Engineer: The target is a nitrile hydratase beta subunit domain-containing protein from Actinomycetes.

Target sequence: MGDFRAGERVRVRAGDPAGHTRVPRYVRGQVGRIVESQGRWALADEVAAGVAEPRVEAVYTVAFAARDLWGEGDHEVTVDLWESYIERARRAEA

Starting nanobody, numbered sequentially along the chain: QLQLVESGGGLVQAGGSMRLSCAASGSKKKDLMGWHRQAPGKQRELVAAIAEKGGYLDDSVKGRFTISRDNTKNTVYLQMNSLKVEDTAVYYCARFKDFNSLAVYWGQGTQVTVSS

Folding the sequences together gives this model.
């Protein structure tokens, strides 16, 4: 449901979850690997908008192969993502 | 280059008060900033967060803690009142840089010890 382990393959949702837009376009729909948790954070958009009870979610560092993102490069790129932006990748996607 | 420097921790009696400061060079008003704490044997937990407008306080500290920002000093404060032994922890300032790269940056932490 939302607990991801290091090493687990995840897909970044292509669309924005309700109420915010905090996912870089270049990782949308891409499959990455959970590196670690960055703790729980209130959603930035809801805090900035003054929502009385901002949602709080786990944030994960997710690594992507540069080759998977734009077709070249031997390095990894990391992005810290709220859990509502990611879902477990299907076996065929891994 | 982004640096977070916490200060203000130390030893305090239960019922007392303490103010933590976090100097955040290079921070922007739009960044989400906050405080997490980690008590011995426990996982790090979110205590408070602040953005350009609006803020968040965990239920365990509402009514006792206040988070504020001084934009002229690029400093975020956590005012802690009515301290309890359960508030004993290492308090970390953190910044969630947004928009072009989503990355969390952590300070080194400052110990707060509340004695009975």
């Amino acid at each position: 449901m939302g607990d991801f382990r290091a090493g687990e393959r995840v897909r970044v949702r292509a669309g924005d979850p309700a109420g915010h837009t905090r996912v870089p376009r270049y990782v949308r729909g891409q499959v990455g690997r959970i590196v670690e948790s960055q703790g729980r954070w209130a959603l930035a958009d809801e805090v900035a908008a003054g929502v009385a009870e901002p949602r709080v979610e786990a944030v994960y560092t997710v690594a992507f192969a540069a080759r998977d993102l734009w077709g070249e490069g031997d390095h990894e790129v990391t992005v810290d993502l709220w859990e509502s932006y990611i879902e477990r990748a299907r076996r065929a996607e891994a | 280059q982004l640096q977070l420097v916490e200060s203000g921790g130390g030893l305090v009696q239960a019922g007392g008060s303490m103010r933590l400061s976090c100097a955040a060079s290079g921070s922007k008003k739009k960044d989400l900033m906050g405080w997490h704490r980690q008590a011995p044997g426990k996982q790090r937990e979110l205590v408070a967060a602040i953005a350009e407008k609006g803020g968040y306080l965990d239920d365990s500290v509402k009514g006792r803690f206040t988070i504020s920002r001084d934009n002229t000093k690029n400093t975020v404060y956590l005012q802690m009142n009515s301290l309890k032994v359960e508030d004993t922890a290492v308090y970390y300032c953190a910044r969630f840089k947004d928009f072009n790269s989503l990355a969390v940056y952590w300070g080194q932490g400052t110990q707060v010890t509340v004695s009975s």

Analyst: All structures and effects of swaps here are computed predictions, not measurements.

Engineer: Is the binder worse after D98→E/N100→E/L102→A than at the start?

Analyst: No, it is predicted to bind better and becomes the running best. In CDR3, D98 has no steady partner, while the longer E98 makes a salt bridge with target R22 and a hydrogen bond to W82. Binder E100 gains a backbone hydrogen bond to target Y26. A102 gives up leucine's packing but keeps its backbone bond to target D80. No single swap can take the credit.

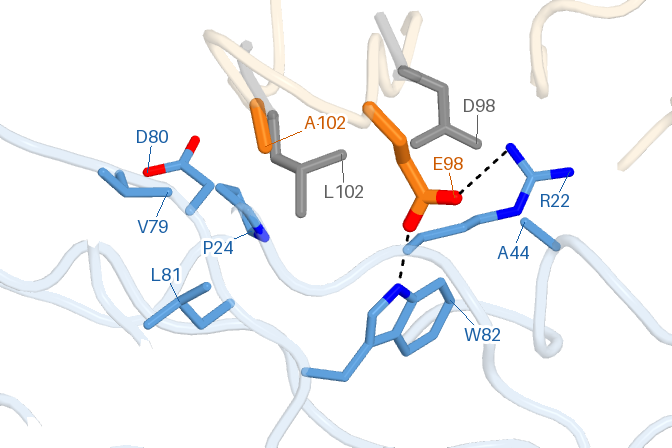
L102→A and D98→E near target R22, D80 and W82, with old side chains gray, new ones orange and target residues blue. Dashes in these pictures mark polar contacts in a single prediction; the text follows the consensus of the predictions, so the two can differ.

Engineer: Where does F96→R/E100→N/A102→P stand against the running best?

Analyst: Far behind in predicted binding, with no reliable placement on the target. Binder F96 normally lies against target W41, V59, D80 and W82, a largely hydrophobic patch that may reject arginine. Proline at binder 102 also lacks an amide hydrogen, which could disrupt backbone pairing.

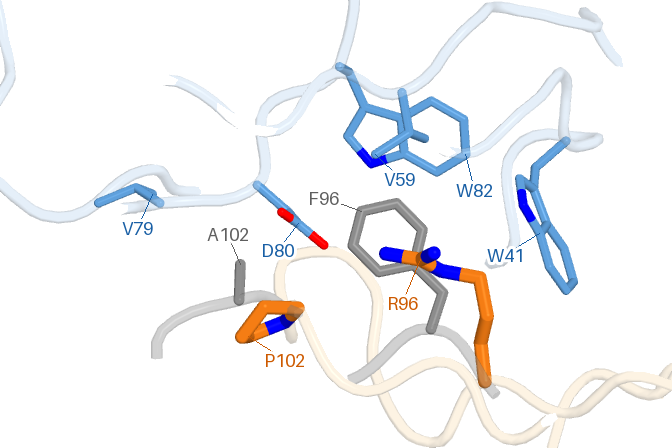
F96→R and A102→P near target W41, D80 and W82.

Engineer: Can I order L32→V/E98→D without worrying about losing binding?

Analyst: No, predicted binding drops sharply, and the pose is uncertain. L32 in CDR1 touches target W41, A44, V47 and W82, while binder E98 reaches target R22 and W82. Both replacements are a carbon shorter and may fall short of those partners.

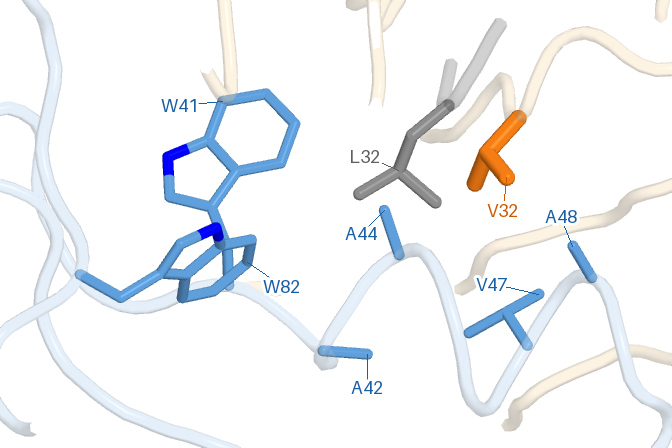
L32→V near target W41, A44, V47 and W82.

Engineer: Is the binder worse after L32→D alone?

Analyst: Yes, it is predicted to bind far worse, with no dependable pose. The target surface around W41 and V47 suits leucine's hydrocarbon. Burying aspartate there would probably strip water from a charge without supplying a partner.

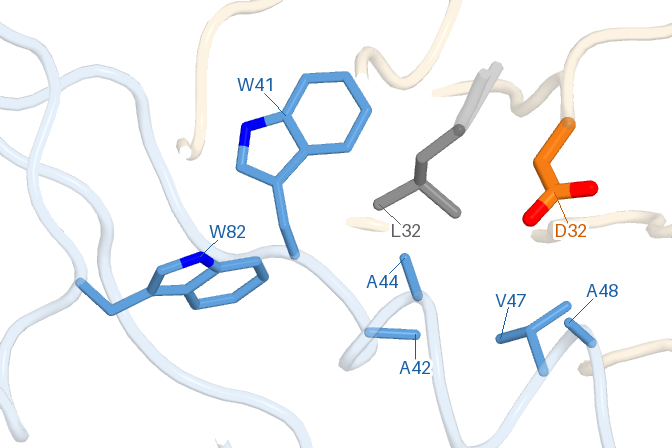
L32→D near target W41, A44, V47 and W82.

Engineer: Where does R95→W stand?

Analyst: Level with the running best in predicted binding, so it is not kept. Either side chain only grazes target W41. Binder W106 gains packing on that residue, while binder E98 loses its contacts with target W82.

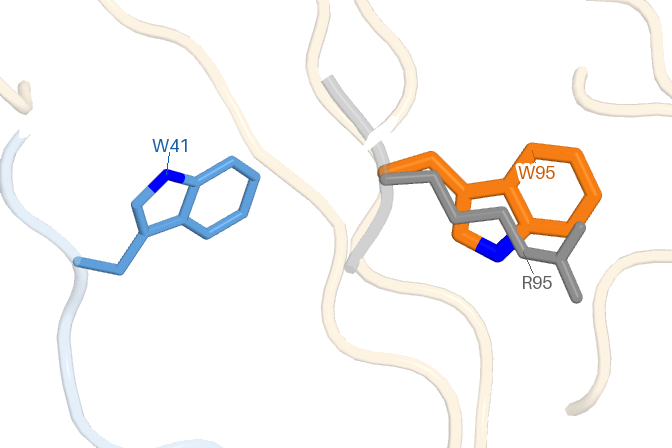
R95→W beside target W41.

Engineer: Can I order A102→L without losing binding?

Analyst: Yes, binding is expected to hold steady, though the running best keeps alanine. Leucine retains the backbone bond to target D80 and adds packing on P24 and V79. Binder E98 loses hold of target W82, which may offset the gain.

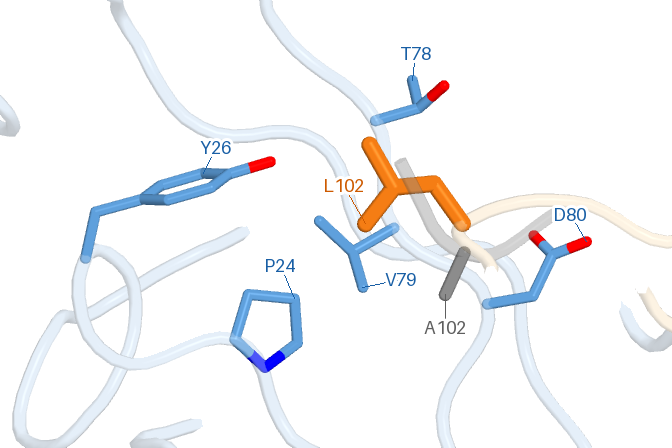
A102→L near target P24, V79 and D80.

Engineer: Does F96→R/E98→L make a worse binder?

Analyst: Yes, far worse in the prediction, with no trustworthy pose. The binder gives up both its aromatic ring against target W41 and W82 and its salt bridge to R22. Arginine at binder 96 is a recurring suspect, but this round cannot separate the swaps.

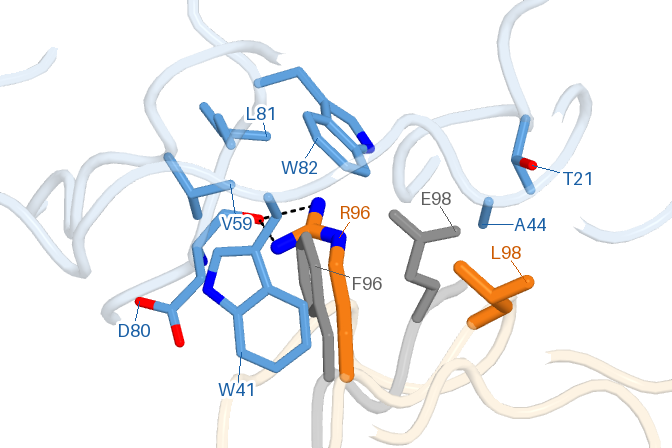
F96→R and E98→L near target W41, A44 and W82.

Engineer: How does G54→V/Y56→I compare with the running best?

Analyst: It is predicted to fall far behind. In CDR2, G54 forms a backbone hydrogen bond with target V47 that valine loses, perhaps because it cannot adopt glycine's backbone shape. Binder Y56 covers target A42, P54 and V56, whereas isoleucine misses V56. Binder L46 and E98 also lose contact with target W41 and W82, respectively.

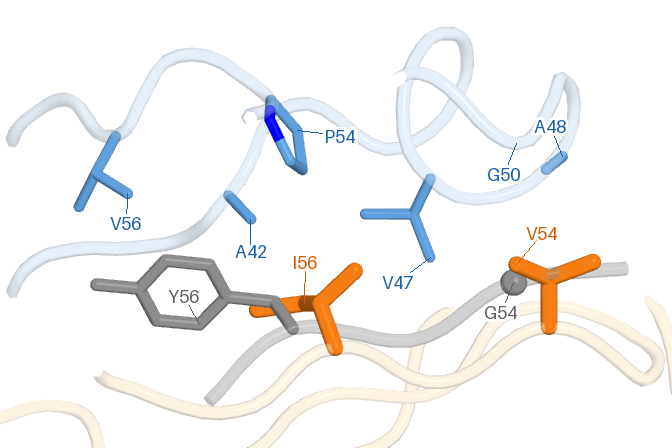
Y56→I and G54→V near target A42, V47, P54 and V56.

Engineer: Can I order E98→L by itself without losing binding?

Analyst: Yes, predicted binding improves, making this the running best. Leucine gives up the salt bridge to target R22 and the hydrogen bond to W82, and packs against A44 and W82. Binder F99 also loses its packing on target R22. Hydrophobic contact seems worth more here than those polar bonds, which points to F96→R as the trouble in the earlier pairing.

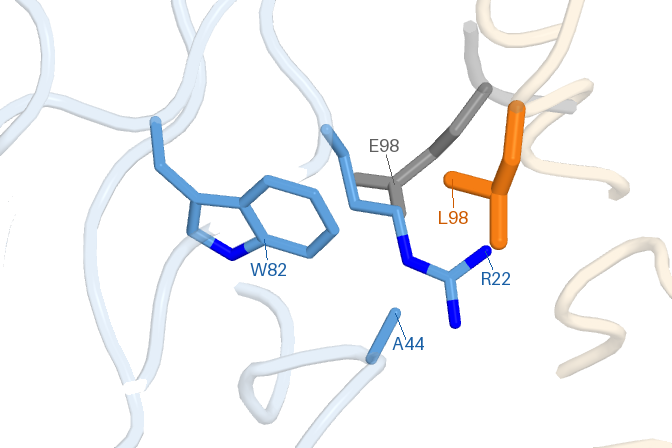
E98→L near target R22, A44 and W82.

Engineer: Is the binder worse after K53→F/F96→L?

Analyst: Yes, it is predicted to bind far worse. Binder 53 only skims the target either way. L96 still touches target W41 and W82 but misses V59 and D80, and binder L98 loses target W82. Leucine probably fills the site less well than a flat ring, though K53→F may contribute.

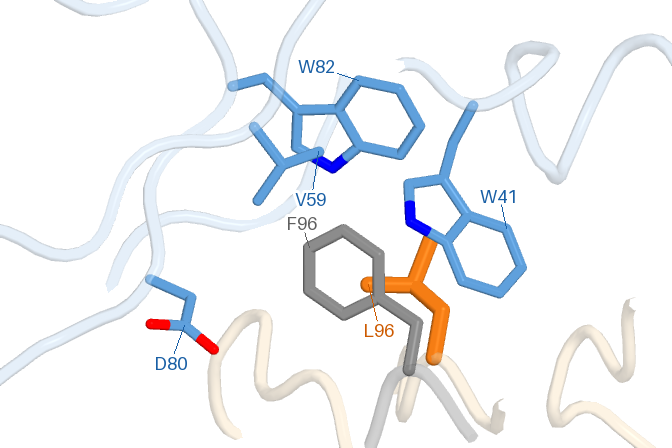
F96→L near target W41, V59, D80 and W82.

Engineer: Where does A103→R stand?

Analyst: Level in predicted binding, and it is not carried forward. Alanine hardly touches target D80. Arginine adds a hydrogen bond to target T78, and binder L46 gains contact with target R40, without evident benefit.

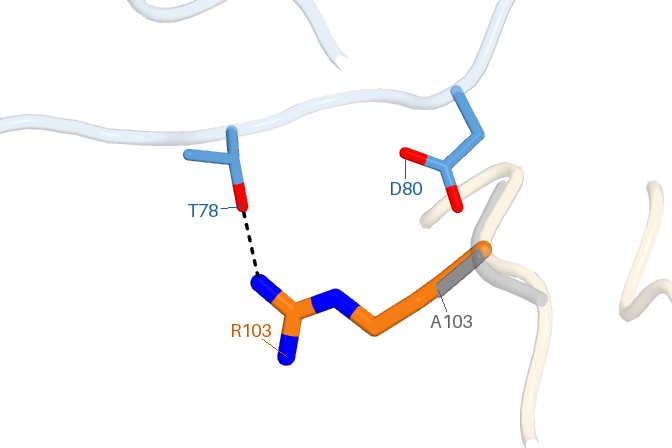
A103→R near target T78 and D80.

Engineer: Can I order A103→S without giving up binding?

Analyst: Yes, binding is expected to hold, and the running best stays. Serine, like alanine, just brushes target D80. With three different side chains faring alike, this position seems tolerant.

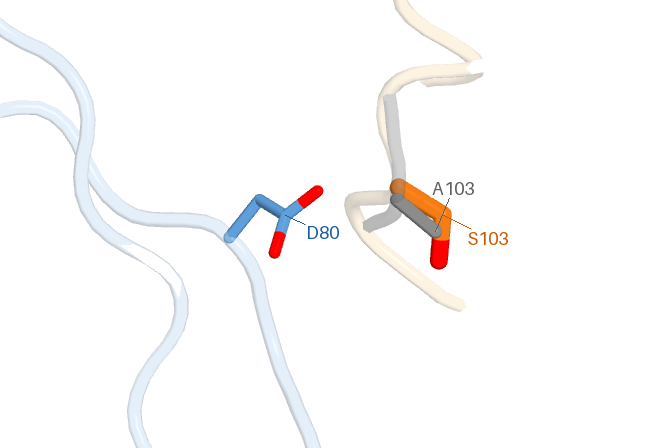
A103→S beside target D80.

Engineer: Does A51→Q/F96→V leave the binder worse off?

Analyst: Yes, predicted binding is far worse, and no convincing pose emerges. Binder A51 sits against V47 and A48 on a target helix, where glutamine may not fit. Valine at binder 96 also removes the ring. Either could be responsible.

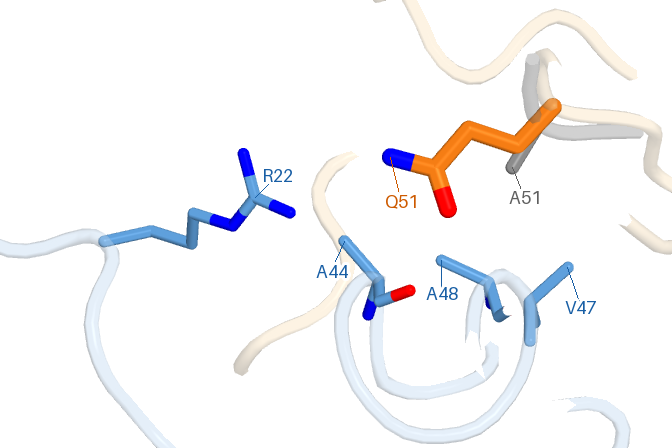
A51→Q, laid onto the earlier design's pose, near target A44, V47 and A48.

Engineer: Where does F96→G alone stand?

Analyst: Far behind in predicted binding, which isolates the importance of F96. Its packing against target W41, V59, D80 and W82 shrinks to a faint touch on W41. Binder L98 shifts from target A44 to W41, and binder F99 picks up A44, but these neighbours apparently cannot replace the ring.

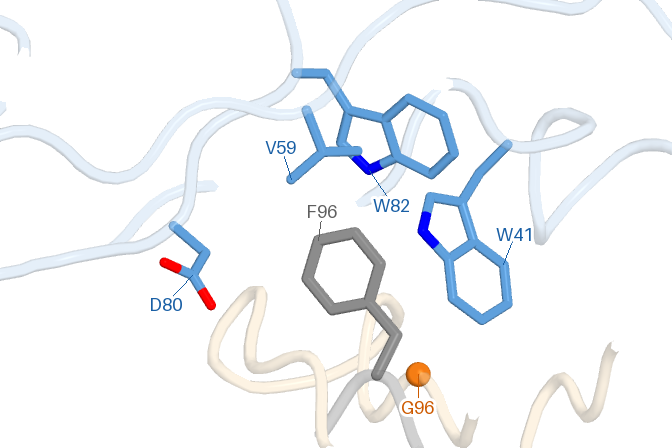
F96→G near target W41, V59, D80 and W82.

Engineer: Can I order L32→I/A102→V without losing binding?

Analyst: No, a large drop is predicted. I32 keeps target A44 but loses W41 and V47. V102 touches target D80 but loses the backbone bond, and binder F96 and V104 stop packing there. Both replacements branch next to the backbone, which may spoil the fit, though their effects cannot be separated.

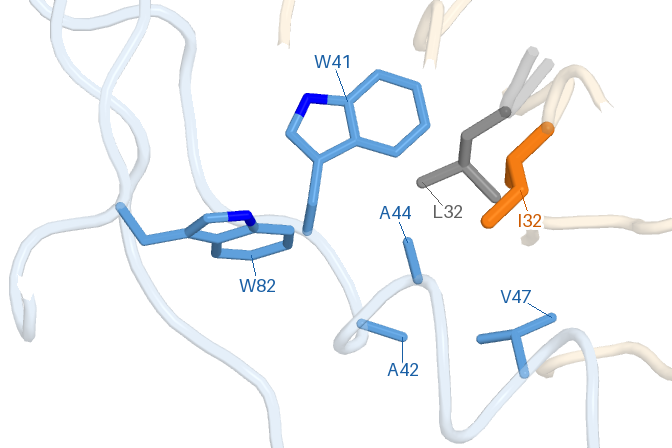
L32→I near target W41, A44 and V47.

Engineer: Is the binder worse after R95→M/A102→L?

Analyst: No, it is predicted to bind better and becomes the running best. L102 packs against target R22, P24 and V79 and keeps the backbone bond to D80. M95, like arginine, only grazes target W41, so contacts reveal no role for it. Since A102→L was neutral earlier, the gain may depend on methionine or on the binder now carrying L98.

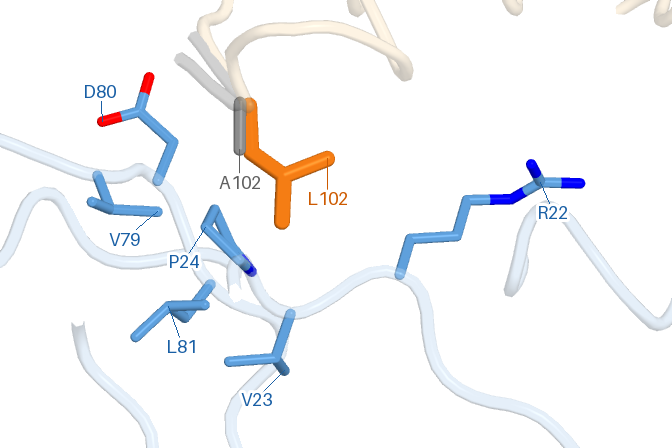
A102→L near target R22, P24, V79 and D80.

Engineer: Where does Y56→P stand against that?

Analyst: Far behind in the prediction, with no reliable pose. Proline removes the ring covering target A42, P54 and V56, and may also distort the CDR2 backbone.

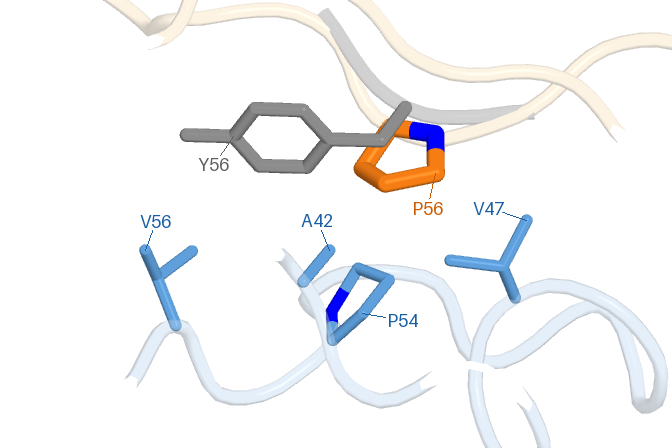
Y56→P, laid onto the earlier design's pose, near target A42, P54 and V56.

Engineer: Can I order G55→A/F96→G/F99→S without losing binding?

Analyst: No, predicted binding falls steeply. Binder 55 only brushes target V47 either way, and S99 gains a backbone hydrogen bond to target R22. G96 again loses the ring's packing. Binder L102 shifts onto target V59 and W82, leaving R22, V79 and its backbone bond to D80. Given its effect alone, F96→G is the likely main cause.

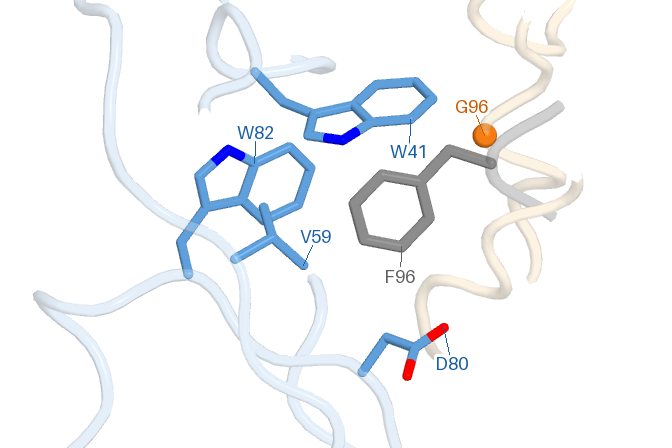
F96→G near target W41, V59, D80 and W82.

Engineer: Which design is best overall?

Analyst: The one carrying R95→M/D98→L/N100→E relative to the start, with leucine back at 102. It is predicted to bind far better than the start, with a confidently modelled interface.

Its sequence: QLQLVESGGGLVQAGGSMRLSCAASGSKKKDLMGWHRQAPGKQRELVAAIAEKGGYLDDSVKGRFTISRDNTKNTVYLQMNSLKVEDTAVYYCAMFKLFESLAVYWGQGTQVTVSS

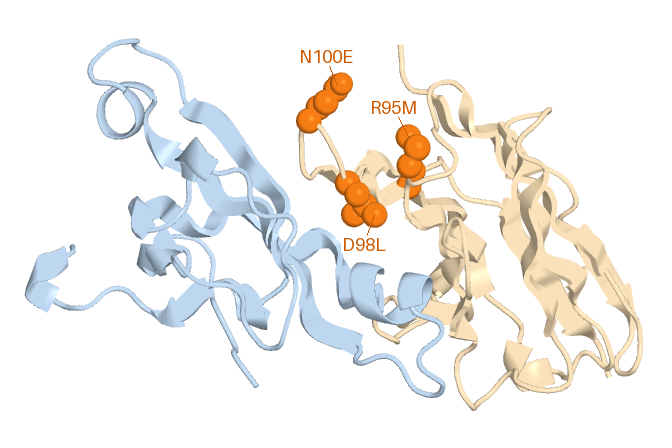
The whole final complex, with the target pale blue, the binder pale orange and side chains that differ from the start as orange spheres.

Engineer: What does this target want from a binder?

Analyst: The predictions favor closely fitted hydrophobic cover around target W41, W82 and the helix bearing A44 and V47. On the binder, that means phenylalanine at 96 and leucine at 32 and 98. They also favor tyrosine at binder 56 against target A42, P54 and V56, and probably small residues at binder 51 and 54, though those were only changed alongside other swaps.

At binder 102, leucine or alanine can maintain the backbone bond to target D80, with leucine adding packing. Binder H36, L46, V104 and W106 contact the target strand from Q38 to A42, but no swap tests them. Binder 95 and 103 tolerate variety.

The predictions argue against charge at binder 32, shrinking 96 and proline at 56. Less certainly, they disfavor arginine at 96, valine or isoleucine at 32, and valine or proline at 102.